Side-chain recognition between an antibody Fv and a putative Se/S carrier protein-like domain

The surface covered by the binder spanned helix, strands and loops, and mixed arginines and lysines with hydrophobic side chains and exposed backbone. It belonged to a putative Se/S carrier protein-like domain-containing protein from Eubacteriales.

Target sequence: MERKYMKDNYYIAVFQSRNHSVQLYQYLSRQKYTQYELISTPCRIKAGCSYSIKFTDIKDYDLLKNIADKSNKNIYALYEVTRQNGKRVLNKLDI

Starting Fv: VH: EVQLVQSGAEVKKPGSSVKVSCKASGYTFTDYYMHWVRQAPGQGLEWIGEIDPEDGDTNYNQKFKDRATLTVDKSTSTAYMELSSLRSEDTAVYYCARYGDTLDDYAVFDIWGQGTLVTVSS VL: DIQMTQSPSSVSASVGDRVTITCKASQGVISQLAWYQQKPGKSPKLLIYADSNRASGVPSRFSDSGSGTDFTLTISSLQPEDFATYFCQQNLILPFTFGGGTKVEIK

Backbone model:
Amino acid sequence: MERKYMKDNYYIAVFQSRNHSVQLYQYLSRQKYTQYELISTPCRIKAGCSYSIKFTDIKDYDLLKNIADKSNKNIYALYEVTRQNGKRVLNKLDI
Amino acid sequence: EVQLVQSGAEVKKPGSSVKVSCKASGYTFTDYYMHWVRQAPGQGLEWIGEIDPEDGDTNYNQKFKDRATLTVDKSTSTAYMELSSLRSEDTAVYYCARYGDTLDDYAVFDIWGQGTLVTVSS
Amino acid sequence: DIQMTQSPSSVSASVGDRVTITCKASQGVISQLAWYQQKPGKSPKLLIYADSNRASGVPSRFSDSGSGTDFTLTISSLQPEDFATYFCQQNLILPFTFGGGTKVEIK
Repeated sequence: MERKYMKDNYYIAVFQSRNHSVQLYQYLSRQKYTQYELISTPCRIKAGCSYSIKFTDIKDYDLLKNIADKSNKNIYALYEVTRQNGKRVLNKLDI
Repeated sequence: EVQLVQSGAEVKKPGSSVKVSCKASGYTFTDYYMHWVRQAPGQGLEWIGEIDPEDGDTNYNQKFKDRATLTVDKSTSTAYMELSSLRSEDTAVYYCARYGDTLDDYAVFDIWGQGTLVTVSS
Repeated sequence: DIQMTQSPSSVSASVGDRVTITCKASQGVISQLAWYQQKPGKSPKLLIYADSNRASGVPSRFSDSGSGTDFTLTISSLQPEDFATYFCQQNLILPFTFGGGTKVEIK
């Protein structure tokens, strides 16, 4: 049973500003940080017209937060995403 | 079944206003932004703006900012687009479209209204 | 604003032909590009979104390629129901913008 659970978890950093998330992602991409992806913010967070930065290892949050803070692109929230019964479950984490 | 049903065609004189309705059914109205897009005869598509039905927050294409007003009525699950100071170049089919993440990581215009023809004739 | 330049503006083709439509963005749109099909008197219908994903129910003859600023929609073997106008759209930054359209007509 335990061996069958692959780690499907990922994390998303949510921004209130679409421009901030896009600009930050473009910077990360130019710096060759390939662990970050740009995705649409889940509609359940009331940000369906915004973007979030997805990553799979919580250790990558510290780098992301440092870069975001240095460029005044505030991270609004951090979520852990898991799946239950085929649906995404969003667990808000402390920033 | 998810549907967006728009109000009927309108004929307007220059300088007047038009208000187009878009009634949503088959989903939770407040969970998805509603967008408005227009298409002049024989032309491409032009984005007008978006509204969050939960709190009424809006963003407008700068081109329309002074003339377009997007609103919602949560009790009837209906979105509205009002365009004032009409000109002949505002003659177009106006669409409402739902913007959502039914495709997990990507939001798209997944459901469109049938369109409302607004004709502005001098 | 990101300008979307689509070509050709029209193409005449026969059933069975391969049709290629290009879309060029004035700046990179990452993977936030969609393609729509529109038939006369109808609203647009989503065909392809982000990174060459086909929408539900869209036949495999529709495909997309490209990245960054240059994107191509391909219909590998044109069918009678494919005569329509096709639009690309970027949804990376507001205002969302569309290509000018490509009308695919019967030859």

All structures, and every verdict on whether a mutation helped, harmed or spared binding, were computed rather than measured. Each round mutated the incumbent, the best design up to that point. Numbering is sequential along each chain, with the binder's chains marked VH and VL.

1. VL L92E replaced a CDR-L3 leucine that lay against target V22 and Y51 and hydrogen-bonded through its backbone to target R18. Introduced into this binder, it was a large setback for predicted binding. No reliable pose emerged, probably because a carboxylate is costly to bury against nonpolar side chains.

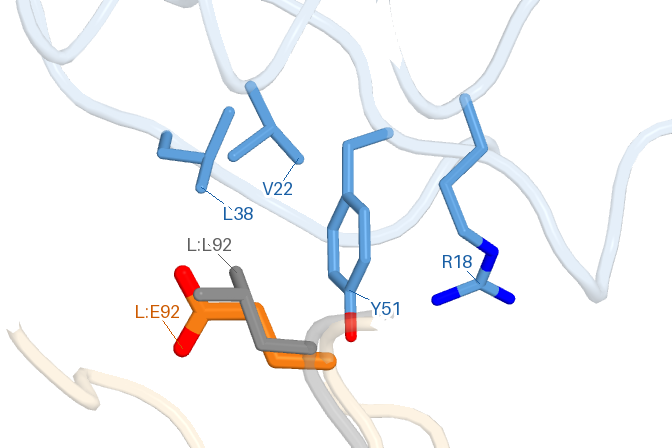
VL L92E laid onto the earlier pose, with the old side chain gray, the new one orange, and target R18, V22, L38 and Y51 blue. Dashes in these pictures mark polar contacts in a single prediction; the discussion ignores those that don't recur across predictions.

2. VH Y106H changed a CDR-H3 tyrosine that only grazed target S40. Introducing it was predicted to leave binding essentially intact, and the incumbent stayed. Histidine grazed S40 too, while contacts shifted around target G48 and R83. The ring apparently contributed little.

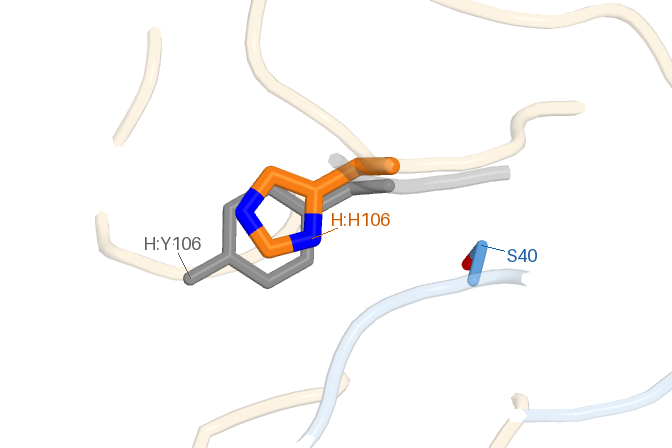
VH Y106H beside target S40.

3. VL L92F put an aromatic ring in place of the leucine on target V22 and Y51. The computed binding outlook was negative. The complex could not be placed with confidence. Phenylalanine cost less than glutamate had, suggesting that the site preferred a nonpolar group but also selected for size and shape.

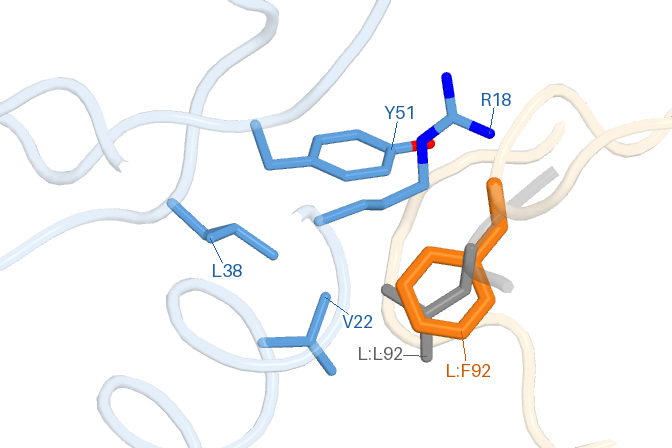
VL L92F with target R18, V22, L38 and Y51.

4. This round combined VH Y99F+D101T with VL G28N+L92K. VH Y99 had rested on target C49, VH D101 had engaged target P42, C43 and R88, and VL L92 had covered target V22 and Y51; VL G28 had no lasting contact. Predicted binding under these mutations was severely impaired. No dependable pose remained. Losing a salt bridge and burying a lysine were plausible causes, though neither was isolated.

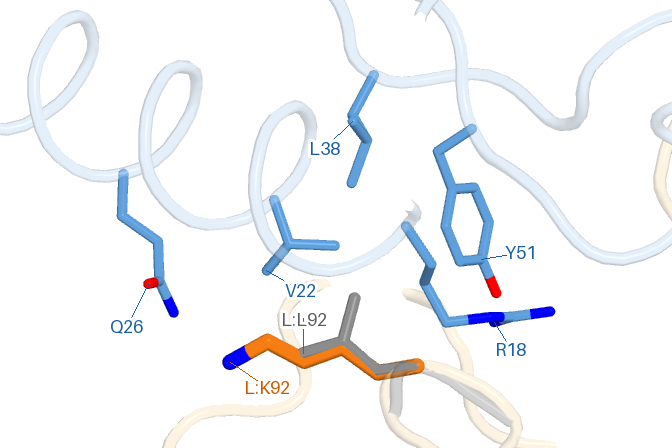
VL L92K laid onto the earlier pose, near target R18, V22, Q26, L38 and Y51.

5. VL N91E altered a residue whose backbone hydrogen-bonded to target R18 and Y51. The complex was expected to form about as readily, and the mutation was not kept. Glutamate retained those bonds, presumably because they did not depend on the side chain.

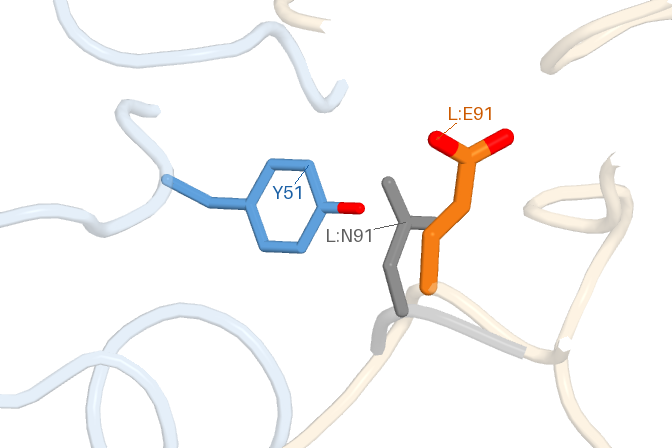
VL N91E beside target Y51.

6. VH D101T alone removed the aspartate that packed against target P42 and C43, hydrogen-bonded to the C43 backbone and paired with target R88. In silico, it lowered affinity sharply. The model found no convincing pose. Neutral, branched threonine cannot form the salt bridge, and this mutation could have sufficed to explain round 4.

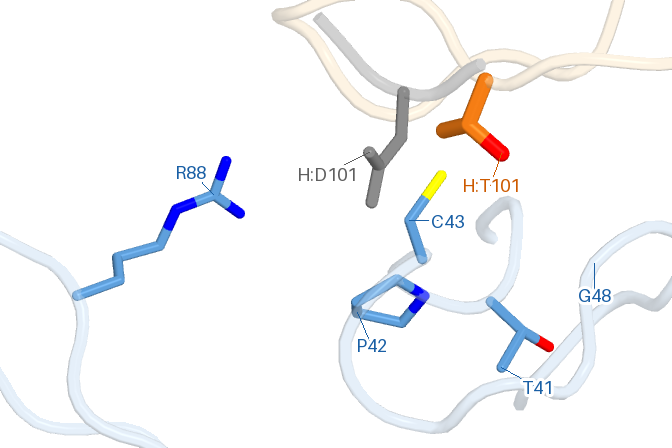
VH D101T with target T41, P42, C43, G48 and R88.

7. VL I30M exchanged the CDR-L1 isoleucine seated on target Y25 and L38. In this binder it was a major setback for modelled binding. The pose became uncertain. Methionine is also hydrophobic, so isoleucine's compact, less flexible shape may have mattered.

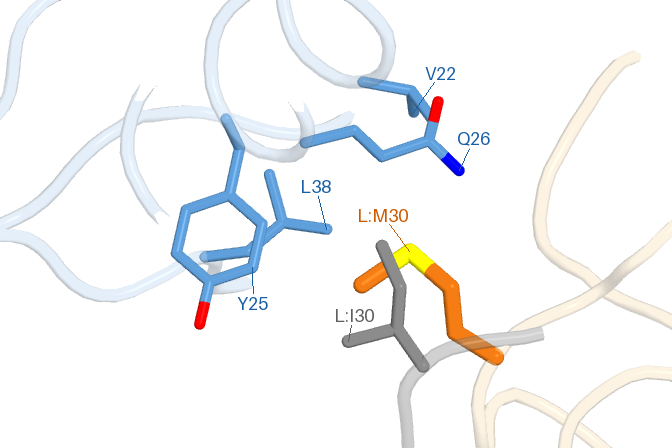
VL I30M with target V22, Y25, Q26 and L38.

8. VH D105N changed a CDR-H3 aspartate that formed salt bridges with target K54 and R88, lay against target I39 and bonded backbone to backbone with target S40. Introducing it was predicted to lower binding greatly. No trustworthy pose resulted. Asparagine has nearly the shape of aspartate, which pointed to charge as the missing property.

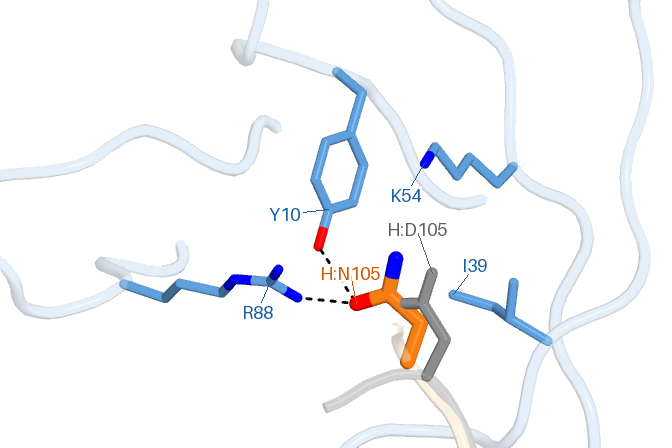
VH D105N with target Y10, I39, K54 and R88.

9. VH D105I substituted a hydrophobic residue for the same aspartate, next to target I39, K54 and R88. The computed outlook was strongly negative. The binding geometry was again unresolved; any added packing on I39 seemingly could not repay the lost ion pairs.

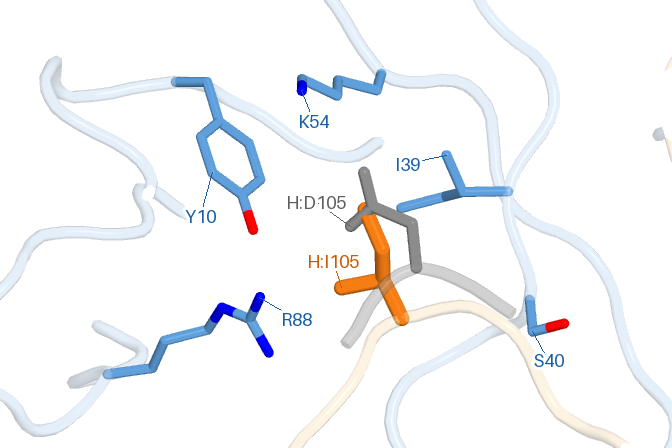
VH D105I with target Y10, I39, S40, K54 and R88.

10. VH H35Y+D105E came with VL N91M+F96S. VH H35 had no regular target contact, VH D105 held target K54 and R88, VL N91 bonded to target R18 and Y51, and VL F96 leaned on that arginine. Modelled binding under this set was badly impaired. No pose was secure. Glutamate kept the charge at VH 105 but may have misplaced it, although the other mutations could equally have been responsible.

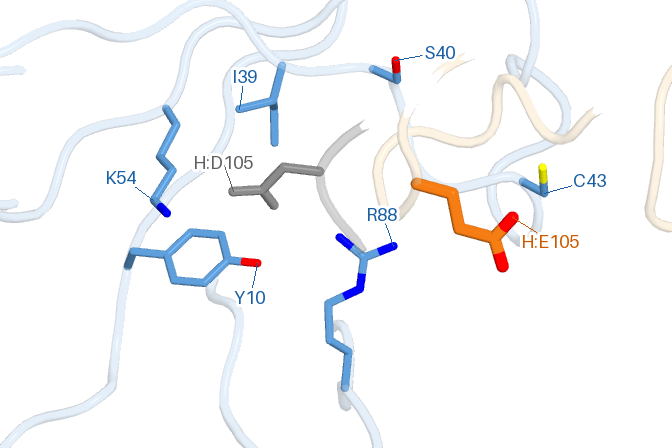
VH D105E laid onto the earlier pose, near target Y10, I39, S40, C43, K54 and R88.

11. VL Q32E turned a glutamine lying on target Y51 into its acidic counterpart. The complex was expected to form far less readily. It had no well-defined pose. With shape almost unchanged, the likely fault was a negative charge stripped of water beside an aromatic ring.

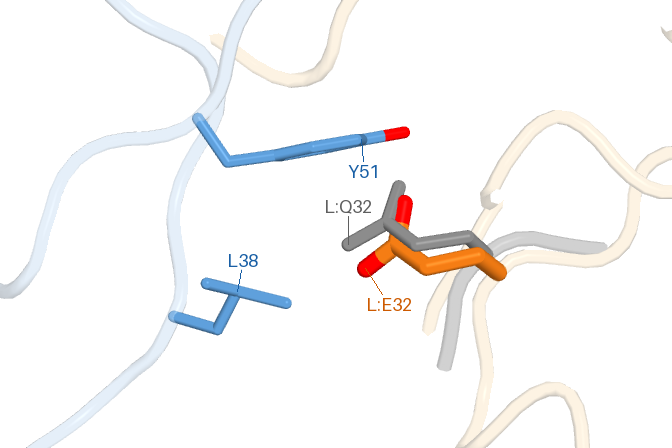
VL Q32E laid onto the earlier pose, near target L38 and Y51.

12. VH Y32N shortened a CDR-H1 residue that brushed target C43. In silico, it raised affinity, and the variant became the incumbent. Asparagine lightly touched target C43 and K46. VH D105 now packed against target Y10 and took over the salt bridge to target R83 from VH D104, the VH L103 backbone also bonded to R83, and VL F96 left target R18. The smaller residue may have helped indirectly, by letting CDR-H3 settle differently.

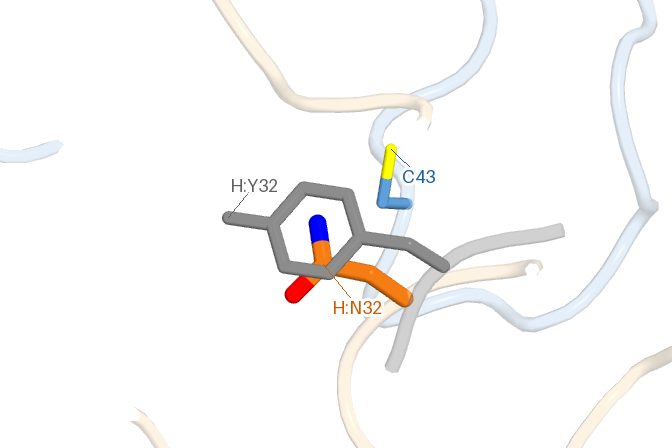
VH Y32N beside target C43.

13. VH Y33L+N59E+L103D+A107S spanned the heavy-chain loops. VH Y33 had rested on target G48, VH N59 had no stable contact, and the backbones of VH L103 and A107 bonded to target R83 and S40, respectively. Introduced together, they were an improvement for predicted binding, and all were carried forward. Leucine covered target G48 and C49, glutamate just reached target R18, and the backbone bonds persisted. Extra acidity near arginines or better packing may have helped, but no single mutation could be credited.

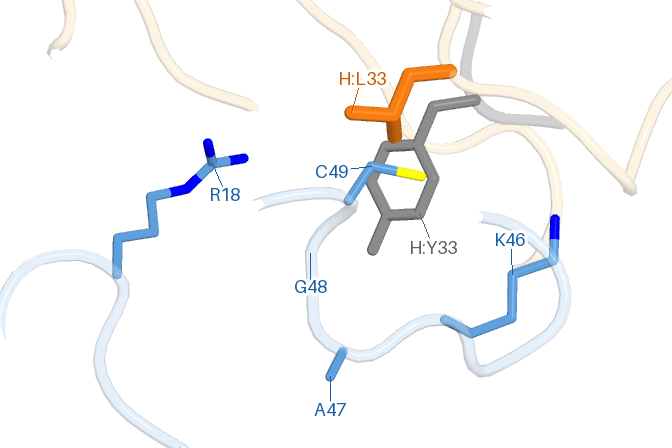
VH Y33L with target R18, K46, A47, G48 and C49.

14. VH N32Y+D105N was joined by VL I30S+L94F. VH N32 had skimmed target C43, and VH D105 had engaged target Y10, I39, S40, K54 and R88. VL I30 lay on target Y25, Q26 and L38, and VL L94 on target R18. Introducing the set was predicted to lower binding steeply. No credible pose was obtained; judging from round 8, neutralizing VH D105 may have been enough.

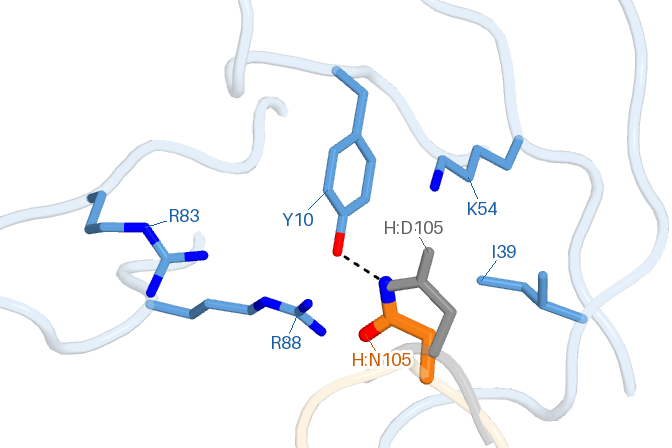
VH D105N with target Y10, I39, K54, R83 and R88.

15. VH N32Y alone restored tyrosine where asparagine had skimmed target C43. The computed outlook was negative, so asparagine stayed. Tyrosine made no persistent contact, while VH D52 met target A47 and VL I30 lost target L38. The result agreed with round 12, though direct contacts did not explain the preference.

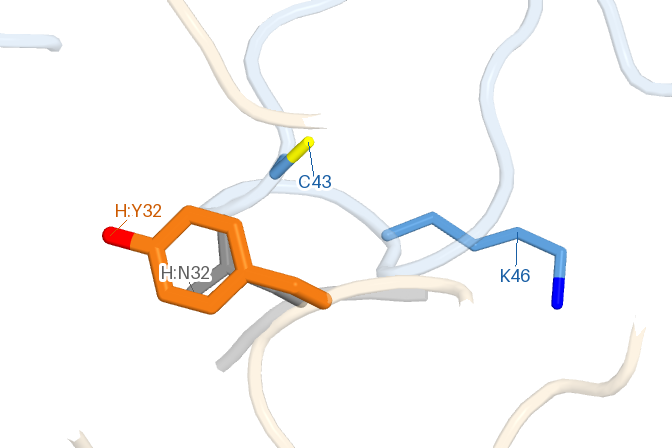
VH N32Y with target C43 and K46.

16. VH Y99W enlarged the CDR-H3 ring that rested on target C49. Predicted binding under this mutation was improved, giving a new incumbent. Tryptophan only grazed target C43, while VL N91 gained a hydrogen bond to target Y51 and VL I30 lost target L38. With so little direct contact, the indole perhaps acted by adjusting neighbouring loops.

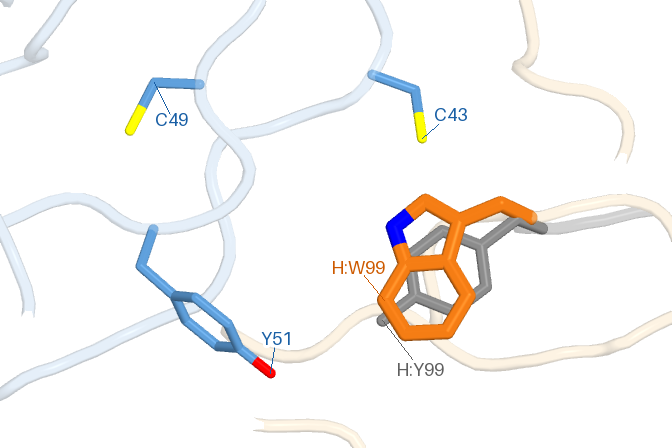
VH Y99W with target C43, C49 and Y51.

17. VH D52E+E54F+D105G was combined with VL L94I. VH D52 had no consistent contact, VH E54 brushed target K46, VH D105 held target Y10, I39, S40, K54 and R88, and VL L94 lay on target R18. The complex was expected to form much less readily, and the incumbent stood. VH E52 grazed target K46 and G48, VH F54 packed against K46, and VL I94 still met R18. Glycine kept only the backbone bond to S40, making the missing carboxylate the likeliest cause, although it was not isolated here.

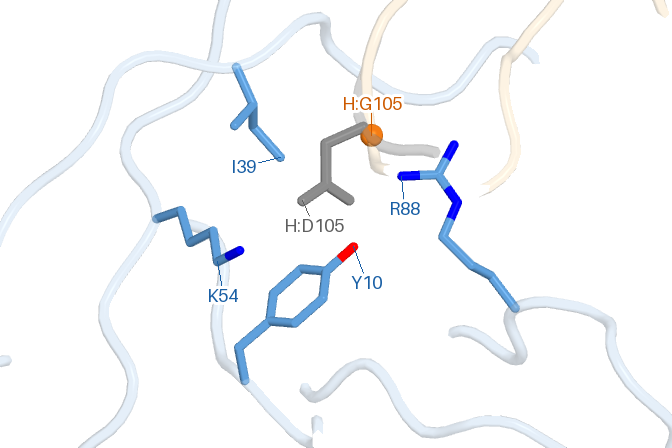
VH D105G with target Y10, I39, K54 and R88.

The best design was that of round 16, carrying VH Y32N+Y33L+N59E+Y99W+L103D+A107S with VL unchanged. Its predicted binding ranked far above that of the start, and its interface was modelled with moderate confidence.

Final Fv: VH: EVQLVQSGAEVKKPGSSVKVSCKASGYTFTDNLMHWVRQAPGQGLEWIGEIDPEDGDTEYNQKFKDRATLTVDKSTSTAYMELSSLRSEDTAVYYCARWGDTDDDYSVFDIWGQGTLVTVSS VL: DIQMTQSPSSVSASVGDRVTITCKASQGVISQLAWYQQKPGKSPKLLIYADSNRASGVPSRFSDSGSGTDFTLTISSLQPEDFATYFCQQNLILPFTFGGGTKVEIK

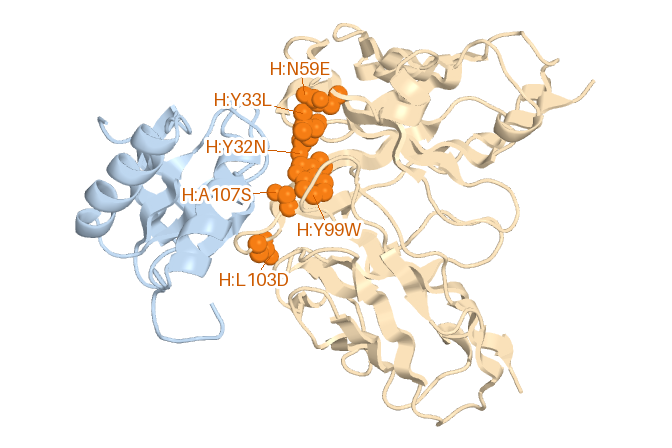
The whole final complex, with the target pale blue, the binder pale orange and side chains that differ from the start as orange spheres.

Above all, the predictions favored aspartates in CDR-H3: VH D101 against target P42, C43 and R88, and VH D105 against target Y10, I39, K54 and R88. Every variant that replaced either fared far worse. On the light chain they favored compact aliphatic residues, VL I30 on target Y25 and VL L92 on target V22 and Y51, with neutral VL Q32 also on Y51. Backbone bonds from VH 103 and 107 to target R83 and S40 supported the modelled interface, as did VH E50 and VL L94 around target R18.

At the margins, the predictions preferred asparagine to tyrosine at VH 32 and tryptophan to tyrosine at VH 99, and favored VH L33, E59, D103 and S107 as a group. VH Y106H and VL N91E were tolerated. The changes to avoid were loss of charge at VH 101 or 105, a longer or bulkier hydrophobe at VL 30 or 92, and an acid at VL 32 or 92, where the partners were uncharged despite the basic surface nearby.